# Reading a minibinder interface on an aminoglycoside phosphotransferase

Let's begin with the surface our binder covers: a patch of helices and loops where exposed tryptophans lie among charged side chains. It belongs to an aminoglycoside phosphotransferase from Streptomyces, and our sequence may be just one domain of that protein.

Here is the target: MNDSAEQAHTADRLWREHRREPFPDSLRHGAFDGTDVWLLEWGMAGSLVRRLDHGGPLDAEDSALLRTGIDGLDRVIPGMGDGAAADYCRRLRRIAALAVGDTPAD

And here is our 68-residue starting minibinder: SELLEIAKLLREFDNDEERAPEIAEKIVEKVKKHKQLKPAAIYKLENIAAREPTDVVLKLLKRVREIQ

Backbone model:
Amino acid sequence: MNDSAEQAHTADRLWREHRREPFPDSLRHGAFDGTDVWLLEWGMAGSLVRRLDHGGPLDAEDSALLRTGIDGLDRVIPGMGDGAAADYCRRLRRIAALAVGDTPAD
Amino acid sequence: SELLEIAKLLREFDNDEERAPEIAEKIVEKVKKHKQLKPAAIYKLENIAAREPTDVVLKLLKRVREIQ
Repeated sequence: MNDSAEQAHTADRLWREHRREPFPDSLRHGAFDGTDVWLLEWGMAGSLVRRLDHGGPLDAEDSALLRTGIDGLDRVIPGMGDGAAADYCRRLRRIAALAVGDTPAD
Repeated sequence: SELLEIAKLLREFDNDEERAPEIAEKIVEKVKKHKQLKPAAIYKLENIAAREPTDVVLKLLKRVREIQ
């Protein structure tokens, strides 16, 4: 019971923190290692809002969009090292994983 | 695709303060035609407003929220 409340607090804190963070300047102007992180986030945006702001369930299309975003983030995070861009991407990946983990898997 | 077209507009809106009012009109037009993109547009506009809450940004956010 307390672990579920702690996980819910964590998801809410990460989501609110993320909503206040500017998109990293180093990622605004092009692809990183062939991946455009801005567009990856854009592809997840509607599904994240439905799940995390509105508390709605994710359908299969939402889950697929989030998993596509996670896969893209997993391609770029290892090469980013440490810094604001990596922190942003790791936080976003964790948020997306929390969102998709609350939806029944196929 | 429409998803990519509105993404380009949102990116340009964020990056070109001089043209932002013109681009804002295009964003409203696209969201009206493709209402399924409204939650994503609001999310990105709120992110932009968190960094730079100008009158242009806040007005666009209000307009997009009011579509329907």

The binder meets the target with its first and third helices, and every substitution we discuss is in the binder. The structures and binding outcomes are all predictions, with no measurements behind them.

## Ala41→Val

With Ala41→Val, predicted binding goes up. This helix 3 position only grazes target Trp42, before and after. New packing appears elsewhere, with binder Pro39, Asn47 and Ala50 meeting target His54, Phe23 and Pro22, respectively, so the bulkier valine may adjust how the helix sits. We keep it.

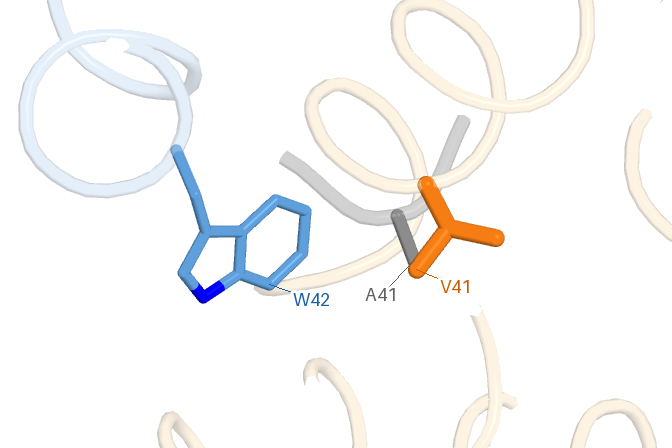
Ala41→Val beside target Trp42, with the old side chain gray, the new one orange and target residues blue. Each close-up shows one of several predicted models, with close polar atoms joined by dashes; the description keeps to bonds found in a majority of the models.

## Ala7→Gly/Arg11→Lys

Set Ala7→Gly/Arg11→Lys against the best design so far, and the predicted advantage goes to the variant. In helix 1, glycine gives up alanine's packing against target Trp38 and Trp42. Lysine preserves the salt bridge to target Asp36 and the contact with Trp38, but loses a hydrogen bond to the backbone of target Arg28. These losses don't explain the gain. Both substitutions carry forward.

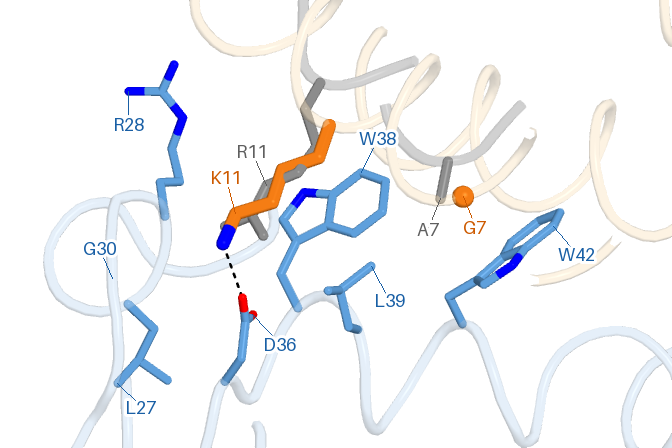
Ala7→Gly/Arg11→Lys near target Arg28, Asp36, Trp38 and Trp42.

## Asn15→Asp/Ala40→Gln

Modelled binding by Asn15→Asp/Ala40→Gln resembles that of the best design so far. In helix 1, aspartate trades hydrogen bonds to target Arg28 and His29 for a salt bridge to that arginine. In helix 3, glutamine still touches target Trp42 and Ala45 and also reaches Gly46. We keep neither.

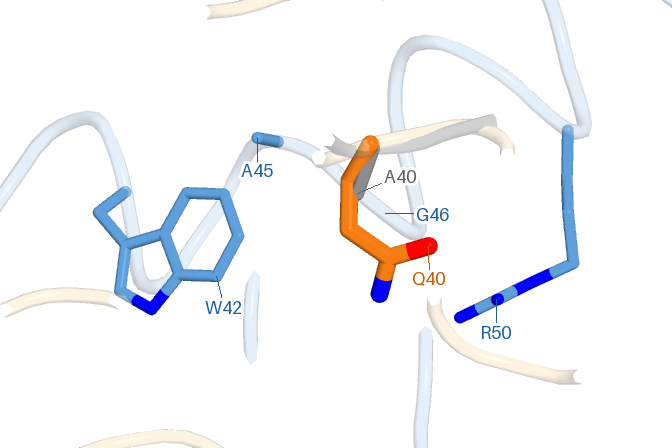
Ala40→Gln with target Trp42, Ala45 and Gly46.

## Leu3→Ser/Ala50→Leu

With Leu3→Ser/Ala50→Leu, computed binding rises. Early in helix 1, serine retains the backbone hydrogen bond to target Trp42 and replaces leucine's packing with another hydrogen bond. In helix 3, leucine rests against target Arg20, Glu21 and Pro22, which alanine hardly reaches. Either change could be helping, and both go forward.

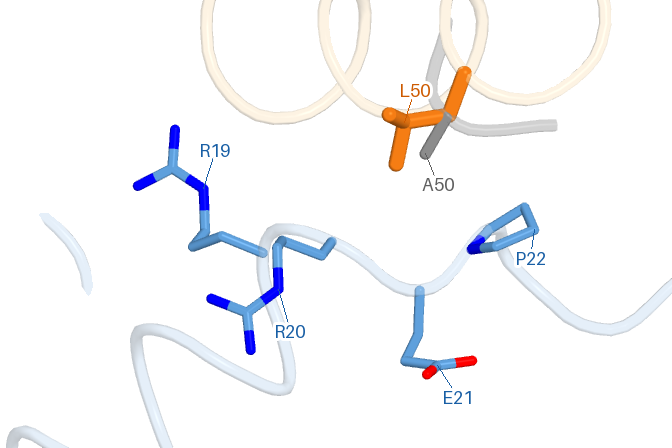
Ala50→Leu alongside target Arg19, Arg20, Glu21 and Pro22.

## Ser3→Tyr/Asn15→Ser

Ser3→Tyr/Asn15→Ser versus the best design so far is a predicted tie. Tyrosine lies against target Trp42 and hydrogen-bonds to the target backbone there and at Gly46. The short serine at 15 loses the hydrogen bonds to target Arg28 and His29. Gain and loss may cancel, or both may matter little. We adopt neither.

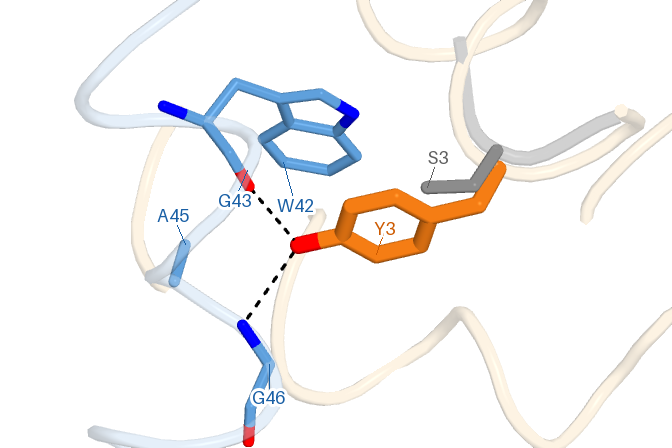
Ser3→Tyr near target Trp42 and Gly46.

## Ser3→Ile/Pro39→Tyr

Expected binding for Ser3→Ile/Pro39→Tyr is much like that of the best design so far. Isoleucine swaps serine's extra hydrogen bond for nonpolar contact with target Trp42. In helix 3, tyrosine leans on target His54, as proline does. Both positions seem accommodating, and our design stays as it is.

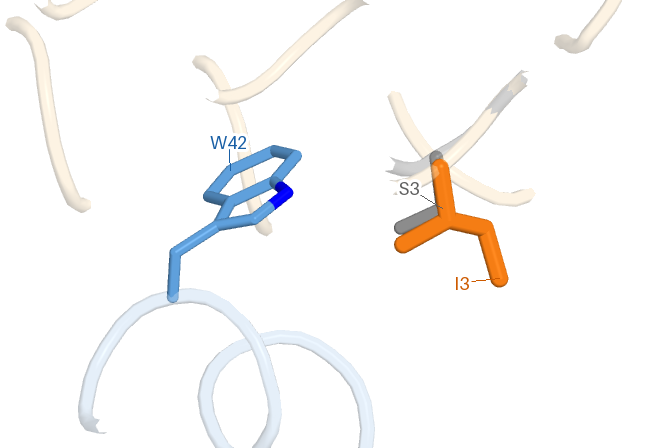
Ser3→Ile beside target Trp42.

## Leu10→Pro/Ala40→Pro

With Leu10→Pro/Ala40→Pro, predicted binding falls sharply. Beforehand, binder Leu10 covers target Trp38 and Trp42, while binder Ala40 meets target Trp42 and Ala45. Afterward, the binder cannot be placed reliably. Proline lacks the amide hydrogen a helix needs, so it plausibly disrupts one or both binding helices. We discard the pair.

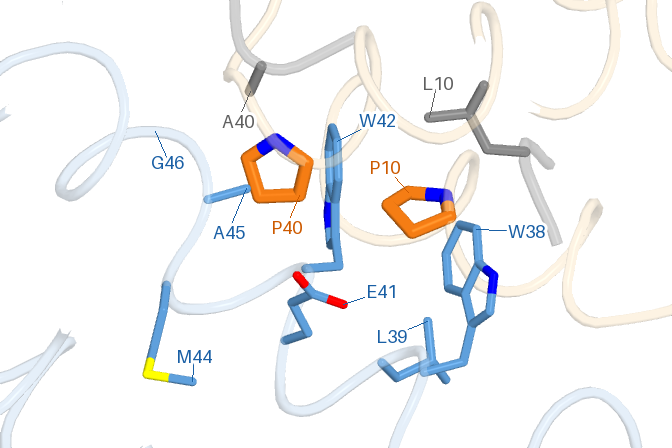
Leu10→Pro/Ala40→Pro laid onto the earlier design's pose, near target Trp38, Trp42 and Ala45.

## Asn15→Ser/Leu50→Val

Compare Asn15→Ser/Leu50→Val with the best design so far, and the prediction is a draw. Serine again gives up the hydrogen bonds to target Arg28 and His29, and valine retains only target Pro22 among leucine's partners. The lost contacts appear dispensable here, but neither substitution is taken up.

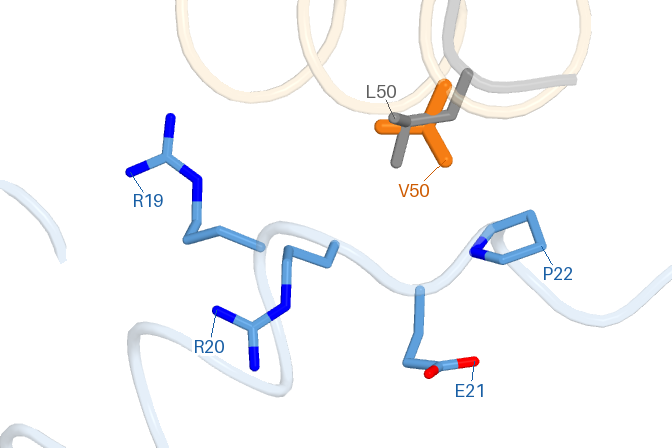
Leu50→Val with target Arg20, Glu21 and Pro22.

## Lys11→Trp/Arg51→Tyr

Computed binding by Lys11→Trp/Arg51→Tyr trails far behind the best design so far. Tryptophan removes the charge that pairs with target Asp36, while tyrosine replaces a helix 3 arginine lying against target Arg28. The rings may be hard to accommodate, but with no dependable model of this complex we can't say which is responsible. Both are dropped.

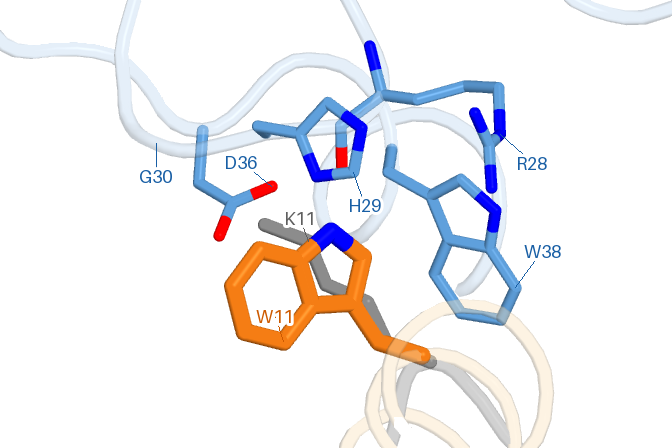
Lys11→Trp laid onto the earlier design's pose, near target Arg28, Asp36 and Trp38.

## Asn15→Ser/Tyr43→Pro

With Asn15→Ser/Tyr43→Pro, modelled binding goes down. Binder Tyr43, in helix 3, nestles among target Trp15, His18, Arg19, Glu41, Ala45 and Val49, hydrogen-bonding to the histidine and glutamate. Proline touches only the arginine, and serine at 15 makes no lasting contact. Since that serine is tolerated in other variants, we suspect the proline, though it isn't tested alone. Neither stays.

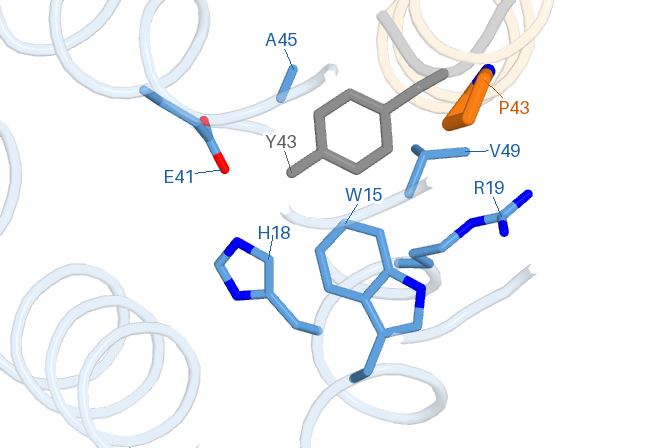
Tyr43→Pro among target Trp15, His18, Arg19 and Glu41.

## Lys44→Tyr/Asn47→Phe

Put Lys44→Tyr/Asn47→Phe against the best design so far, and the existing design holds a large predicted advantage. In helix 3, tyrosine adds packing but turns the salt bridge with target Glu41 into a hydrogen bond. Phenylalanine meets target Arg19 but cannot reproduce asparagine's hydrogen bonds to the target backbone at Glu21 and Phe23. Binder Tyr43 also loses target His18. Bulk seems a poor replacement for these polar interactions, and we reject the pair.

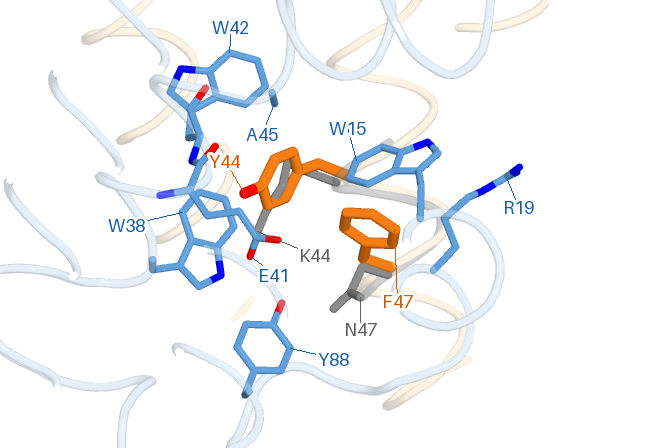
Lys44→Tyr/Asn47→Phe with target Arg19, Trp38, Glu41 and Trp42.

## Lys11→Gln/Arg51→His

Predicted binding by Lys11→Gln/Arg51→His roughly matches the best design so far. Glutamine hydrogen-bonds to target Asp36 and still touches Trp38, suggesting that a charge here is optional. Histidine eases the like-charge pairing with target Arg28 and hydrogen-bonds to target Asp25, while binder Asp14 and Asn15 each lose a hydrogen bond to that arginine. We leave both out.

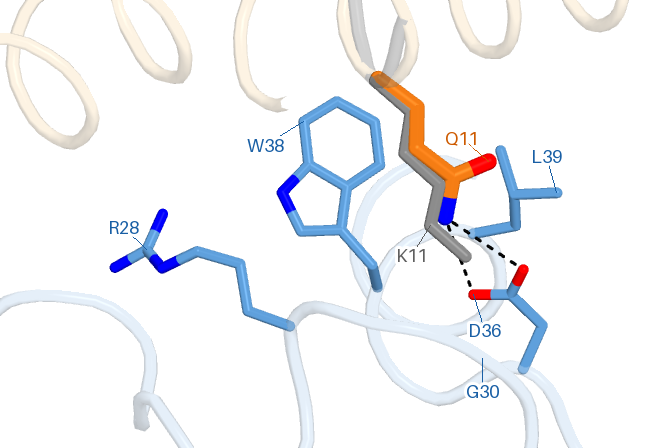
Lys11→Gln near target Asp36 and Trp38.

## Gly7→Val/Asp14→Tyr

With Gly7→Val/Asp14→Tyr, expected binding stays put. Valine adds contact with target Leu39 and Trp42. Farther along helix 1, tyrosine trades the salt bridge to target Arg28 for packing against it and Trp38. Binder Leu10 loses that tryptophan, so contacts may simply be redistributed. Neither change goes forward.

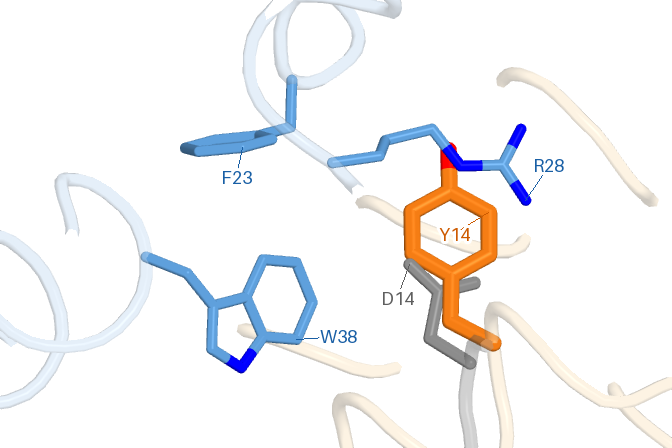
Asp14→Tyr with target Phe23, Arg28 and Trp38.

## Pro39→Asp/Tyr43→Lys

Between Pro39→Asp/Tyr43→Lys and the best design so far, the prediction strongly favors the latter. Aspartate hydrogen-bonds to target His54 in place of proline's packing. Lysine finds a salt bridge with target Asp53, but abandons most of tyrosine's contacts and brings positive charge near target Arg19. Lost packing and repulsion are plausible causes, though aspartate may contribute. We set both aside.

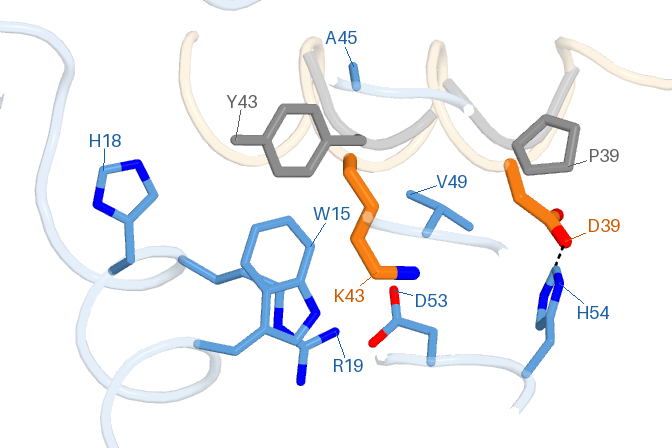
Pro39→Asp/Tyr43→Lys near target Arg19, Asp53 and His54.

## Leu4→Glu

Modelled binding by Leu4→Glu is similar to that of the best design so far. Either side chain only brushes target Trp42, which probably explains why this helix 1 position accepts a charge. Leucine remains.

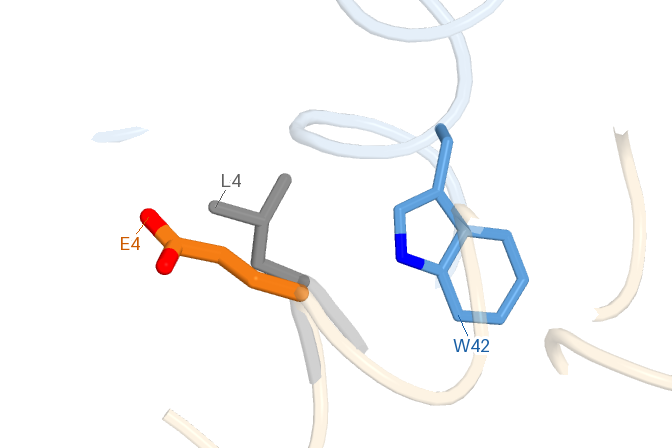
Leu4→Glu beside target Trp42.

## Lys44→Met

With Lys44→Met, computed binding holds steady. Methionine loses the salt bridge to target Glu41 but, like lysine, lies across target Trp38 and Trp42. A long, flexible chain may therefore matter more than charge. We retain lysine.

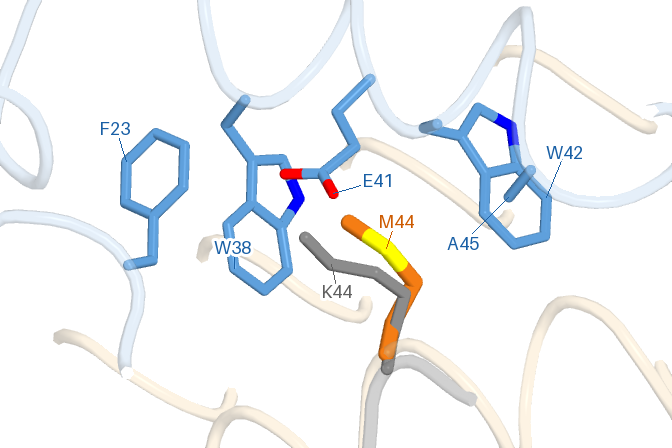
Lys44→Met with target Trp38, Glu41 and Trp42.

## Leu3→Ser/Ala7→Gly/Arg11→Lys/Ala41→Val/Ala50→Leu

These substitutions together give our best design overall, with a confidently modelled interface and far better predicted binding than the start.

Here is its sequence: SESLEIGKLLKEFDNDEERAPEIAEKIVEKVKKHKQLKPAVIYKLENIALREPTDVVLKLLKRVREIQ

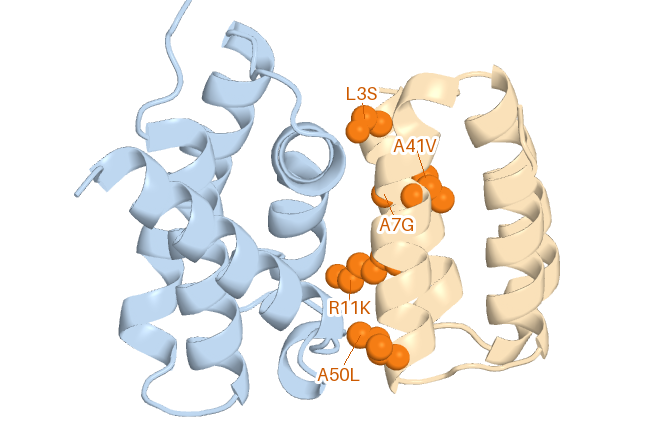
The whole final complex, with the target pale blue, the binder pale orange and side chains that differ from the start as orange spheres.

So what does this target want? The predictions favor covering its Trp38 and Trp42 with nonpolar surface, supplied by binder Ile6, Leu10, Ala40 and a lysine or methionine at 44. They favor valine over alanine at binder position 41, and tyrosine at 43 for both packing and hydrogen bonds.

Around that center, the favored designs have a polar side chain at binder position 11 facing target Asp36, and an asparagine at 47 bonding to the target's loop backbone. Leucine or valine at binder position 50 covers target Pro22. Binder positions 3, 4 and 15 allow some variety.

The warnings all come from paired substitutions, so individual blame is uncertain. Still, the predictions argue against new prolines within the binding helices, against replacing binder Tyr43, and against large aromatic pairs at binder positions 11 and 51, or 44 and 47.